# Minibinder against an RWD domain-containing protein (Pleosporales)

Target, an RWD domain-containing protein from Pleosporales: MAEDHPSRLDNEIELLIAIYPDQATYLSKGRELKFTQEHATLQLRIPDTYPEYGFPDVLGATDAAKNDIRTQTKKAVQALSLPEGEEALDAIISAFQQVVSERLETSSVTSARSAKSARSTDVGQRQSSGVKKTVIIWLHHLLNTNKRKLCLSPAFAGITKPGYPGVLIYSGPAAAVDAHVSELKAQNWAAFQVRFEEEVEWMFAHGDGVREVESMADVVKLLEANGQHQGKRRKSEGTKAALNTEGPTRGEKQKEEFLKAVGIK

Starting binder, the initial reference: DKMFEEMLKQLRRYINNLARLRRIFYRLKNAGKLTEKAEEVAIRQYKQTLRLAKMLLADMKFYAEIKFKRRRRRRRR

The predicted pose of the binder on its target:
């Protein structure tokens, strides 16, 4: 449902709801914000380009006596001279409140009310085929808490790096890895690219299970800390400037594949 | 370099978001609208964005160290 990270509008709405609990309601489907205070109401339409540019439009405004105050509210908002490209909803609500306050005389009408709702779900698994596979997946970003948890859920070995960009490394039974990749692809991603996929097993110092790290440098540290010395290879034959290739270890080869997958090399 | 340029654009977005979050926070505070819950949300949003910016910056430094070593090192002669 949610994107990989909250948008500027999402953050603005969350803050408004914290300021005005039970008074501010956002309907994401129509991009409408409804605000109610003591029987006065405000309805705003939020254009797709807001807050980057454009302004919310006042669809309706009524005071507590049910008078139409849309024109007065639009004038009050216009008088604020709000800069384009910045969050404006709190200021618009304040202008509406000012218009209502200038017309208000009576009444303290109290009202009590509230409402609540719903929830989400989990995923299943597949079997393995005995062949081992390693994949490296590049994600435009990986920020959503539920998506991060899903990326950490496999029992086979892996490394995740959330943030921008996001990176996933998985190694284990090919059928299980494929099933997990398919499950991930069913989510909404800005970009999801398998940039390394070979029938080879990578083993990590942490063993089975997926470990989350916060940086590409930490991914490299985990790959280098593999600790395995598989038969040293030496290779040079003379000392030319290409001393860059003397007998890489398993961790050094895995580091190079990671760097290629993320576009550094 | 296309990947580094995209990282830089994203870092700029985070920095700009931090500035806007600060402006909104103080606008609400000066208007007397910063309830305890609203303050908690605003601080969390700021800290989360700051953390993401720091993570991205660390990766950009790593990327630059590997990809953009200029200064040809004099190879031995």

Nothing here has been tested at the bench: the structures are computed, and every effect on binding is a model's prediction.

## Glu6Gln

The Glu6Gln variant shows essentially unchanged predicted binding to the target. Residue 6 sits near the start of the binder's helix 1, where the backbone of Glu6 hydrogen-bonds to the target's Tyr164. In the new model that bond is gone, and Gln6 makes only a slight contact with the same tyrosine. The mutation removes a negative charge but hardly alters the size of the side chain. Since the original bond came from the backbone, the acid itself was probably contributing little here. The reference keeps Glu6.

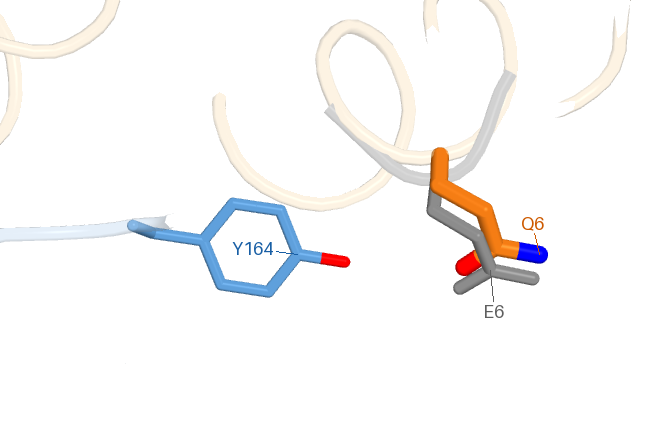
Close-up of Glu6Gln, with the old side chain in gray, the new one in orange and the target's Tyr164 in blue. Here and below, any dashes link polar atoms that lie close in one sampled model; only those that persist from model to model count as bonds in the text.

## Arg77Gly

With Arg77Gly, the binder likely ranks above the reference in predicted binding. Residue 77 is the last in the chain, at the end of an arginine-rich tail, and neither the arginine nor the glycine has a lasting contact with the target. The modelled differences lie in helix 1. Binder Asn16 now hydrogen-bonds to the target's Glu86 and packs against it, while binder Arg20 moves away from the target's Arg8, a like charge, and gives up a salt bridge with Glu87 for simple packing. The contacts do not show how a change at the tail would bring this about, so the cause stays open. Gly77 is carried forward in the new reference.

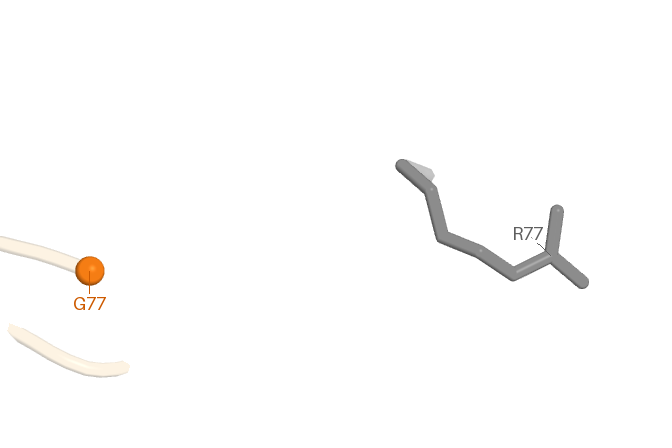
Close-up of Arg77Gly, with the old binder laid onto the new pose and no target residue close enough to be drawn.

## Arg20Tyr, Leu28Val, Ala38Ile, Arg51His

Once Arg20Tyr, Leu28Val, Ala38Ile and Arg51His are made, the binder is predicted to grip the target more loosely than the reference does. In helix 1, Arg20 packs on the target's Glu87 and Asp90 and forms a salt bridge with Asp90; Tyr20 keeps only the packing on Glu87. Val28 still touches the target's Ile19, as Leu28 did. In helix 2, Ile38 holds the same contacts with Ala18 and Ile19 as Ala38, while His51 replaces a salt bridge to Glu214 with a hydrogen bond. Losing positive charge opposite acidic target residues is a likely contributor, but the four mutations cannot be separated. The reference is unchanged.

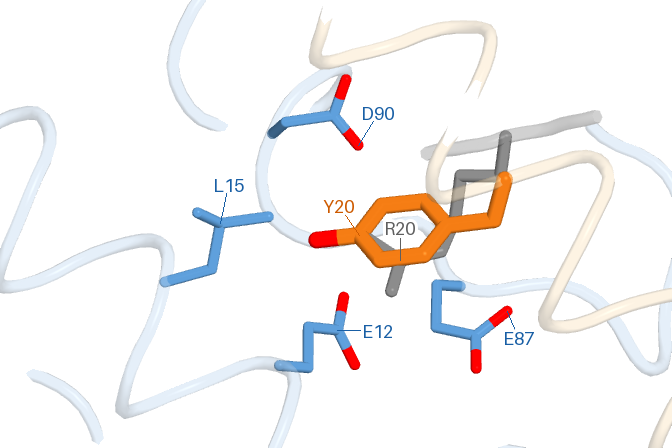
Close-up of Arg20Tyr, with the target's Glu12, Leu15, Glu87 and Asp90.

## Met3Leu, Glu6Phe, Ala42Ile, Ile66Glu

Curator note: with Met3Leu, Glu6Phe, Ala42Ile and Ile66Glu in place, the binder plausibly binds the target better, according to the model. At the start of helix 1, Leu3 keeps the contacts of Met3 with the target's Pro165 and Val262 and adds Gly263. Phe6, where Glu6 had no lasting contact, packs on Trp138, His140, Tyr164 and Pro165. In helix 2, Ile42 fills in against Leu15, which Ala42 hardly reached. Glu66 gives up Ile66's packing on Ile264, but gains a salt bridge with Lys255 and packs on Leu259. More nonpolar surface near the target's nonpolar residues, plus an acid facing a lysine, would fit this result, though no single mutation can be credited. All four join Gly77 in the new reference.

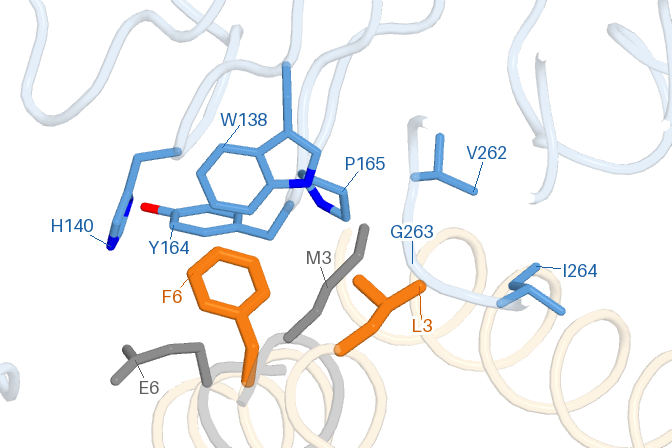
Close-up of Met3Leu and Glu6Phe, with the target's Trp138, His140, Tyr164, Pro165, Val262, Gly263 and Ile264.

## Tyr14Ile, Arg20Tyr, Phe62Val, Tyr63Gly

When Tyr14Ile, Arg20Tyr, Phe62Val and Tyr63Gly are introduced into the reference, predicted binding to the target is weakened. Ile14 still packs on the target's Tyr164, as Tyr14 did. Tyr20 again lacks the salt bridge that Arg20 makes with Asp90. In helix 2, Phe62 packs on Met216, Ala217, Val220, Leu259 and Ile264, and the shorter Val62 keeps none of these contacts. Gly63, with no side chain, loses Tyr63's packing on Ile264. The binder also shifts on the target, and Leu3 lets go of Pro165 and Val262. The loss of nonpolar bulk in helix 2 probably matters, but the combination hides each mutation's share. The reference stays as it was.

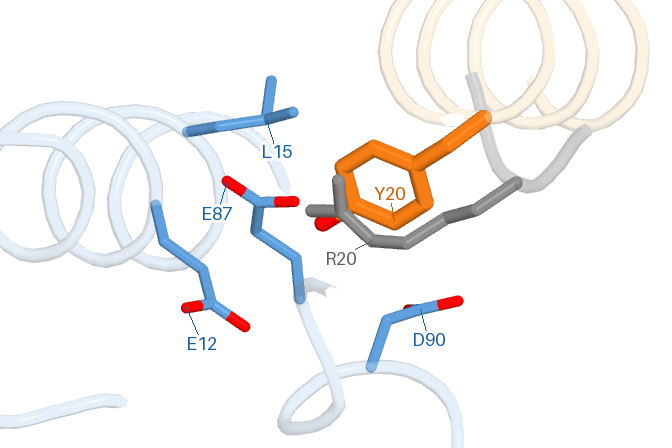
Close-up of Arg20Tyr, with the target's Glu12, Leu15, Glu87 and Asp90.

## Lys9Val

Carrying Lys9Val, the binder is expected to attach to the target with about equal firmness. Residue 9 is in helix 1, and neither the charged lysine nor the nonpolar valine has a lasting contact with the target. Elsewhere, binder Arg51 picks up a salt bridge with the target's Glu214, with no visible benefit to the ranking. A side chain away from the contact surface probably has little direct say in binding. Lys9 remains in the reference.

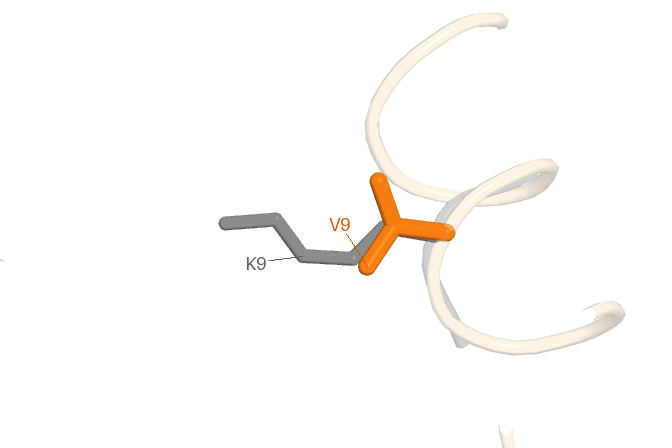
Close-up of Lys9Val, with no target residue close enough to be drawn.

## Leu21Asn

The Leu21Asn variant shows reduced predicted binding to the target. In helix 1, Leu21 makes only a marginal contact with the target's Leu15, and Asn21 makes none. Its neighbours change more: binder Arg20 turns to a salt bridge with Glu87 but comes close to the target's Arg8, while binder Arg13 leaves Arg8 and loses its hydrogen bond to the backbone of Gly85. A polar amide is probably a poor stand-in for a nonpolar side chain here, although so small a direct contact does not fully account for the drop. Leu21 is retained.

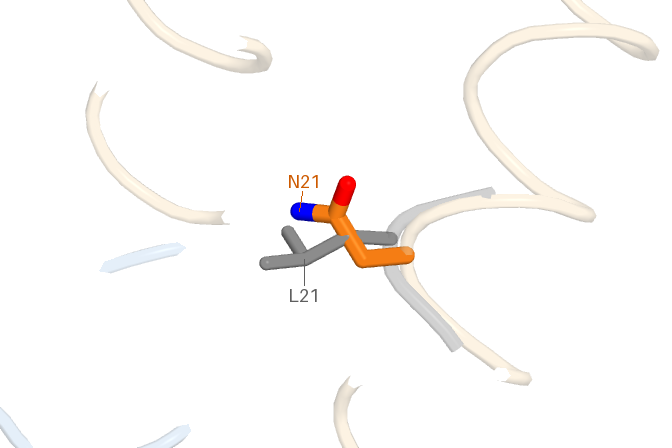
Close-up of Leu21Asn, with the old binder laid onto the new pose and no target residue close enough to be drawn.

## Phe6Tyr, Ile24Glu, Arg44Ile, Lys67Pro

With Phe6Tyr, Ile24Glu, Arg44Ile and Lys67Pro, the binder likely ranks far below the reference in predicted binding. Tyr6 keeps contact with the target's His140 and Tyr164 but loses Trp138 and Pro165. Ile24 packs on Asp90, and Glu24 has no lasting contact. In helix 2, Ile44 cannot form the salt bridge that Arg44 makes with Glu14, and Pro67 packs on Ile264 in place of Lys67's hydrogen bond to that residue's backbone. The pose shifts too, bringing binder Arg22 to Leu15, Glu87 and Asp90. Two of the mutations make the binder less positive beside acidic target residues, which is a plausible part of the large loss, but the four are not isolated. None is kept.

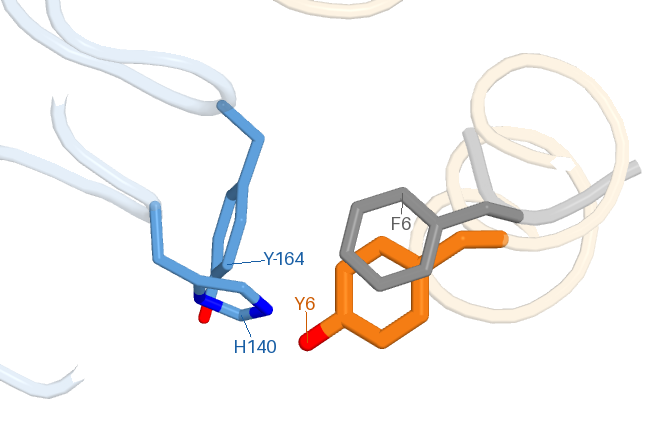
Close-up of Phe6Tyr, with the old binder laid onto the new pose and the target's His140 and Tyr164.

## Tyr63Asn

Once Tyr63Asn is made, the binder is predicted to grip the target about as tightly as the reference does. Residue 63 lies in helix 2, and both Tyr63 and Asn63 pack on the target's Ile264. At the other end of the interface, Leu3 loses its contact with Val262. The aromatic ring does not seem essential at this position, since a smaller side chain still reaches the same isoleucine. The reference keeps Tyr63.

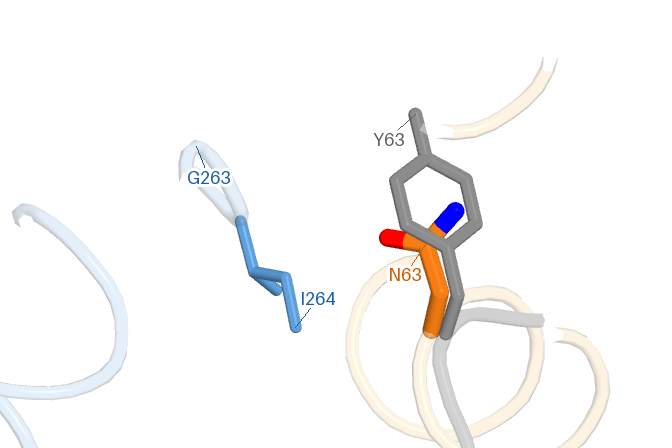
Close-up of Tyr63Asn, with the target's Gly263 and Ile264.

## Arg20Asn, Met55Leu, Glu66Met, Arg70Gln

Curator note: with Arg20Asn, Met55Leu, Glu66Met and Arg70Gln in place, the binder plausibly binds the target worse, by the model's estimate. Asn20 loses everything Arg20 has with Glu87 and Asp90, although binder Arg27 forms a new salt bridge with Asp90. Leu55 packs on Glu214, which Met55 only grazed. Met66 keeps the packing on Leu259 and adds Ile264, but cannot replace Glu66's salt bridge with Lys255. Gln70 loses Arg70's salt bridge with Glu256. Giving up three charged side chains that pair with opposite charges likely costs more than the added packing returns, though the shares are unknown. The reference does not change.

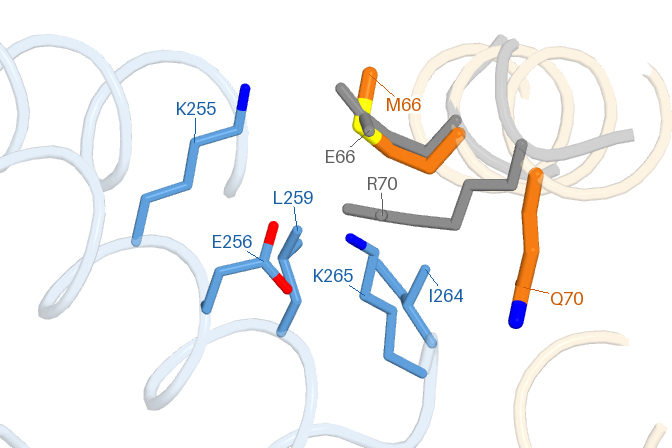
Close-up of Glu66Met and Arg70Gln, with the target's Lys255, Glu256, Leu259, Ile264 and Lys265.

## Val41His

When Val41His is introduced into the reference, predicted binding to the target is weakened. In helix 2, Val41 packs on the target's Glu14, Leu15 and Ala18. His41 leaves all three and instead hydrogen-bonds to and packs on Ser94, as the whole pose shifts. Several binder arginines find new acidic partners, among them Arg13 with Glu14 and Arg23 with Glu87, yet the ranking still falls. A polar ring is probably less suited than a compact nonpolar side chain to the surface around Leu15 and Ala18. Val41 stays.

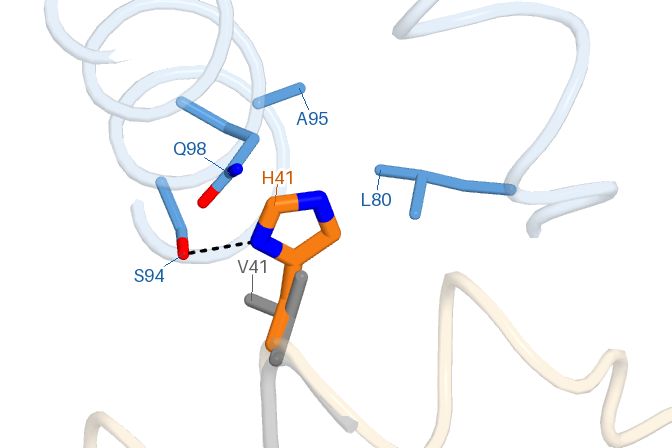
Close-up of Val41His, with the old binder laid onto the new pose and the target's Leu80, Ser94, Ala95 and Gln98.

## Gln10Leu, Tyr14Glu, Asn16Asp, Leu56Phe

Carrying Gln10Leu, Tyr14Glu, Asn16Asp and Leu56Phe, the binder is expected to attach to the target far less firmly. Leu10 still packs on the target's Tyr164, and Phe56 in helix 2 now packs there as well. Glu14, however, loses Tyr14's contact with that tyrosine. Asp16 stays against Glu86 but trades Asn16's hydrogen bond for a clash of like charges. Leu3 and Met7 also lose their packing on Pro165. Adding negative charge near an acidic stretch of the target is a likely reason for at least part of the drop. All four mutations are dropped.

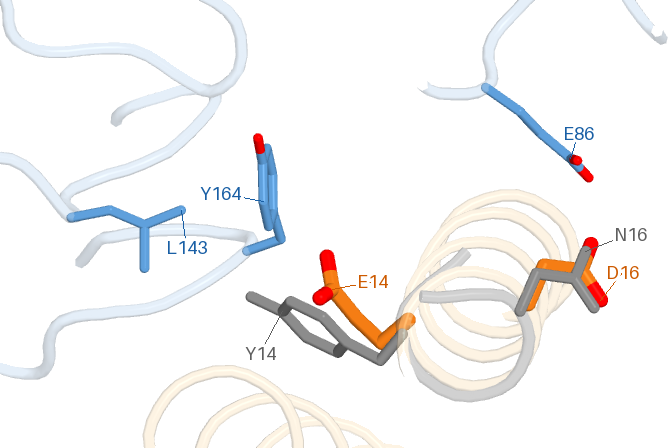
Close-up of Asn16Asp and Tyr14Glu, with the target's Glu86, Leu143 and Tyr164.

## Leu3Met, Phe6Glu, Leu11Phe, Met55Gln

The Leu3Met, Phe6Glu, Leu11Phe and Met55Gln variant shows essentially unchanged predicted binding to the target. Met3 holds Pro165 and Val262 and swaps Gly263 for Trp138. Glu6 gives up nearly all of Phe6's packing, retaining a faint contact with His140. Residue 11 has no lasting contact in either form, and residue 55 has only weak ones. Binder Tyr63 gains a hydrogen bond to the backbone of Gly263, and Glu66 adds packing on Ile264. These gains may offset the loss at position 6, but the contacts cannot settle it. The reference is kept.

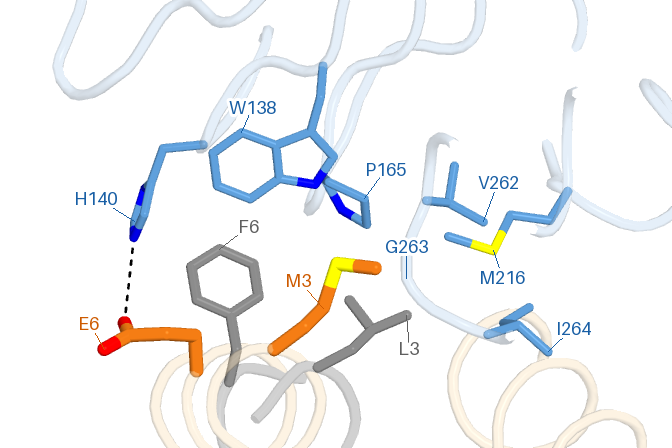
Close-up of Leu3Met and Phe6Glu, with the target's Trp138, His140, Pro165, Met216, Val262, Gly263 and Ile264.

## Ala58Lys

With Ala58Lys, the binder likely ranks alongside the reference in predicted binding. Residue 58 is in helix 2, and neither the small alanine nor the long, charged lysine has a lasting contact with the target. The remaining contacts show no notable change, which suggests that this position has little direct role in binding. Ala58 stays in the reference.

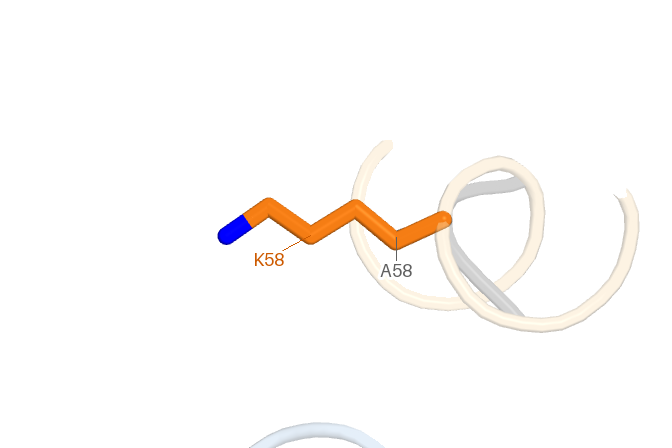
Close-up of Ala58Lys, with no target residue close enough to be drawn.

## Phe25Tyr

Once Phe25Tyr is made, the binder is predicted to grip the target about as tightly as the reference does. Residue 25 is in helix 1 and has no lasting contact with the target in either form. The mutation adds one hydroxyl to an aromatic ring that is otherwise kept, so a small effect is unsurprising. Phe25 is retained.

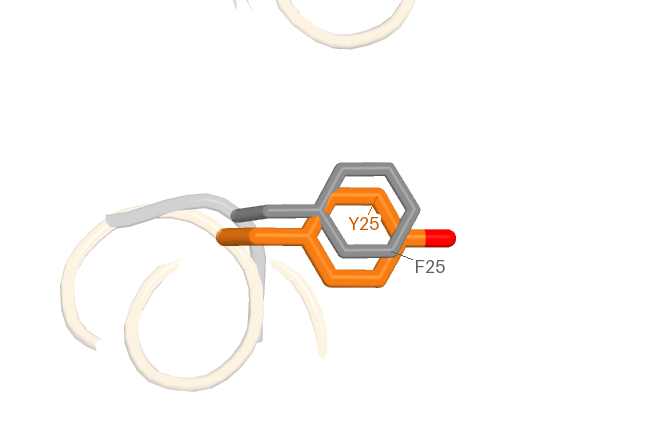
Close-up of Phe25Tyr, with no target residue close enough to be drawn.

## Best design

The best design carries Met3Leu, Glu6Phe, Ala42Ile, Ile66Glu and Arg77Gly, and is predicted to bind far better than the starting binder.

Best binder: DKLFEFMLKQLRRYINNLARLRRIFYRLKNAGKLTEKAEEVIIRQYKQTLRLAKMLLADMKFYAEEKFKRRRRRRRG

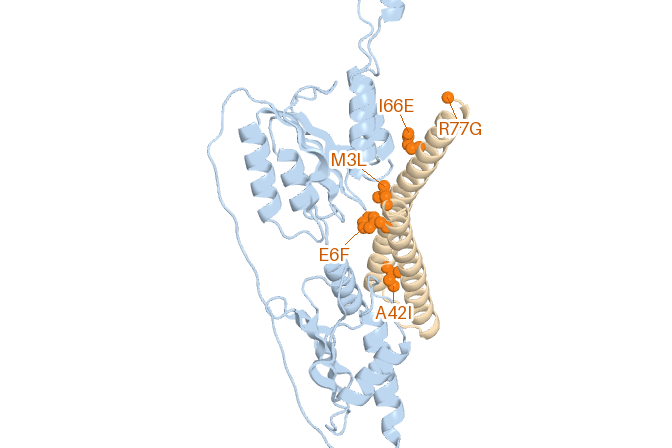
The whole complex, with the target in pale blue, the binder in pale orange and the side chains that differ from the start as orange spheres.

## What this target wants from a binder

The predictions favor two helices that combine nonpolar packing with well-placed charge. In helix 1, positive or neutral polar side chains suit the acidic stretch of Glu86, Glu87 and Asp90. Arg20 pairs with Asp90, and each set of mutations that replaces it with an uncharged residue is predicted to be worse, though always in company. Asn16 suits Glu86; an acid there appears only in a much weaker combination.

In helix 2, the clearest single-mutation evidence is at position 41, where a compact nonpolar side chain against Leu15 and Ala18 is favored over histidine. Leu21 in helix 1 is likewise favored over asparagine, for reasons the contacts only partly show. Phe62 fills a nonpolar patch formed by Met216, Ala217, Val220, Leu259 and Ile264, and shortening it coincides with weaker predicted binding. Farther along, Glu66 opposite Lys255 and Arg70 opposite Glu256 look worth keeping, but neither has been tested alone.

Position 6 calls for caution. Phenylalanine arrives with an improvement and makes broad contacts, yet a combination that returns it to glutamate ranks about the same. Positions 9, 25 and 58 tolerate the single changes tried, as does position 63 when tyrosine becomes asparagine. Replacing the last arginine with glycine is favored, without a contact to explain it.

The predictions advise against adding negative charge beside the target's acidic residues, removing the arginines that pair with them, or placing polar groups where Val41 and Leu21 sit.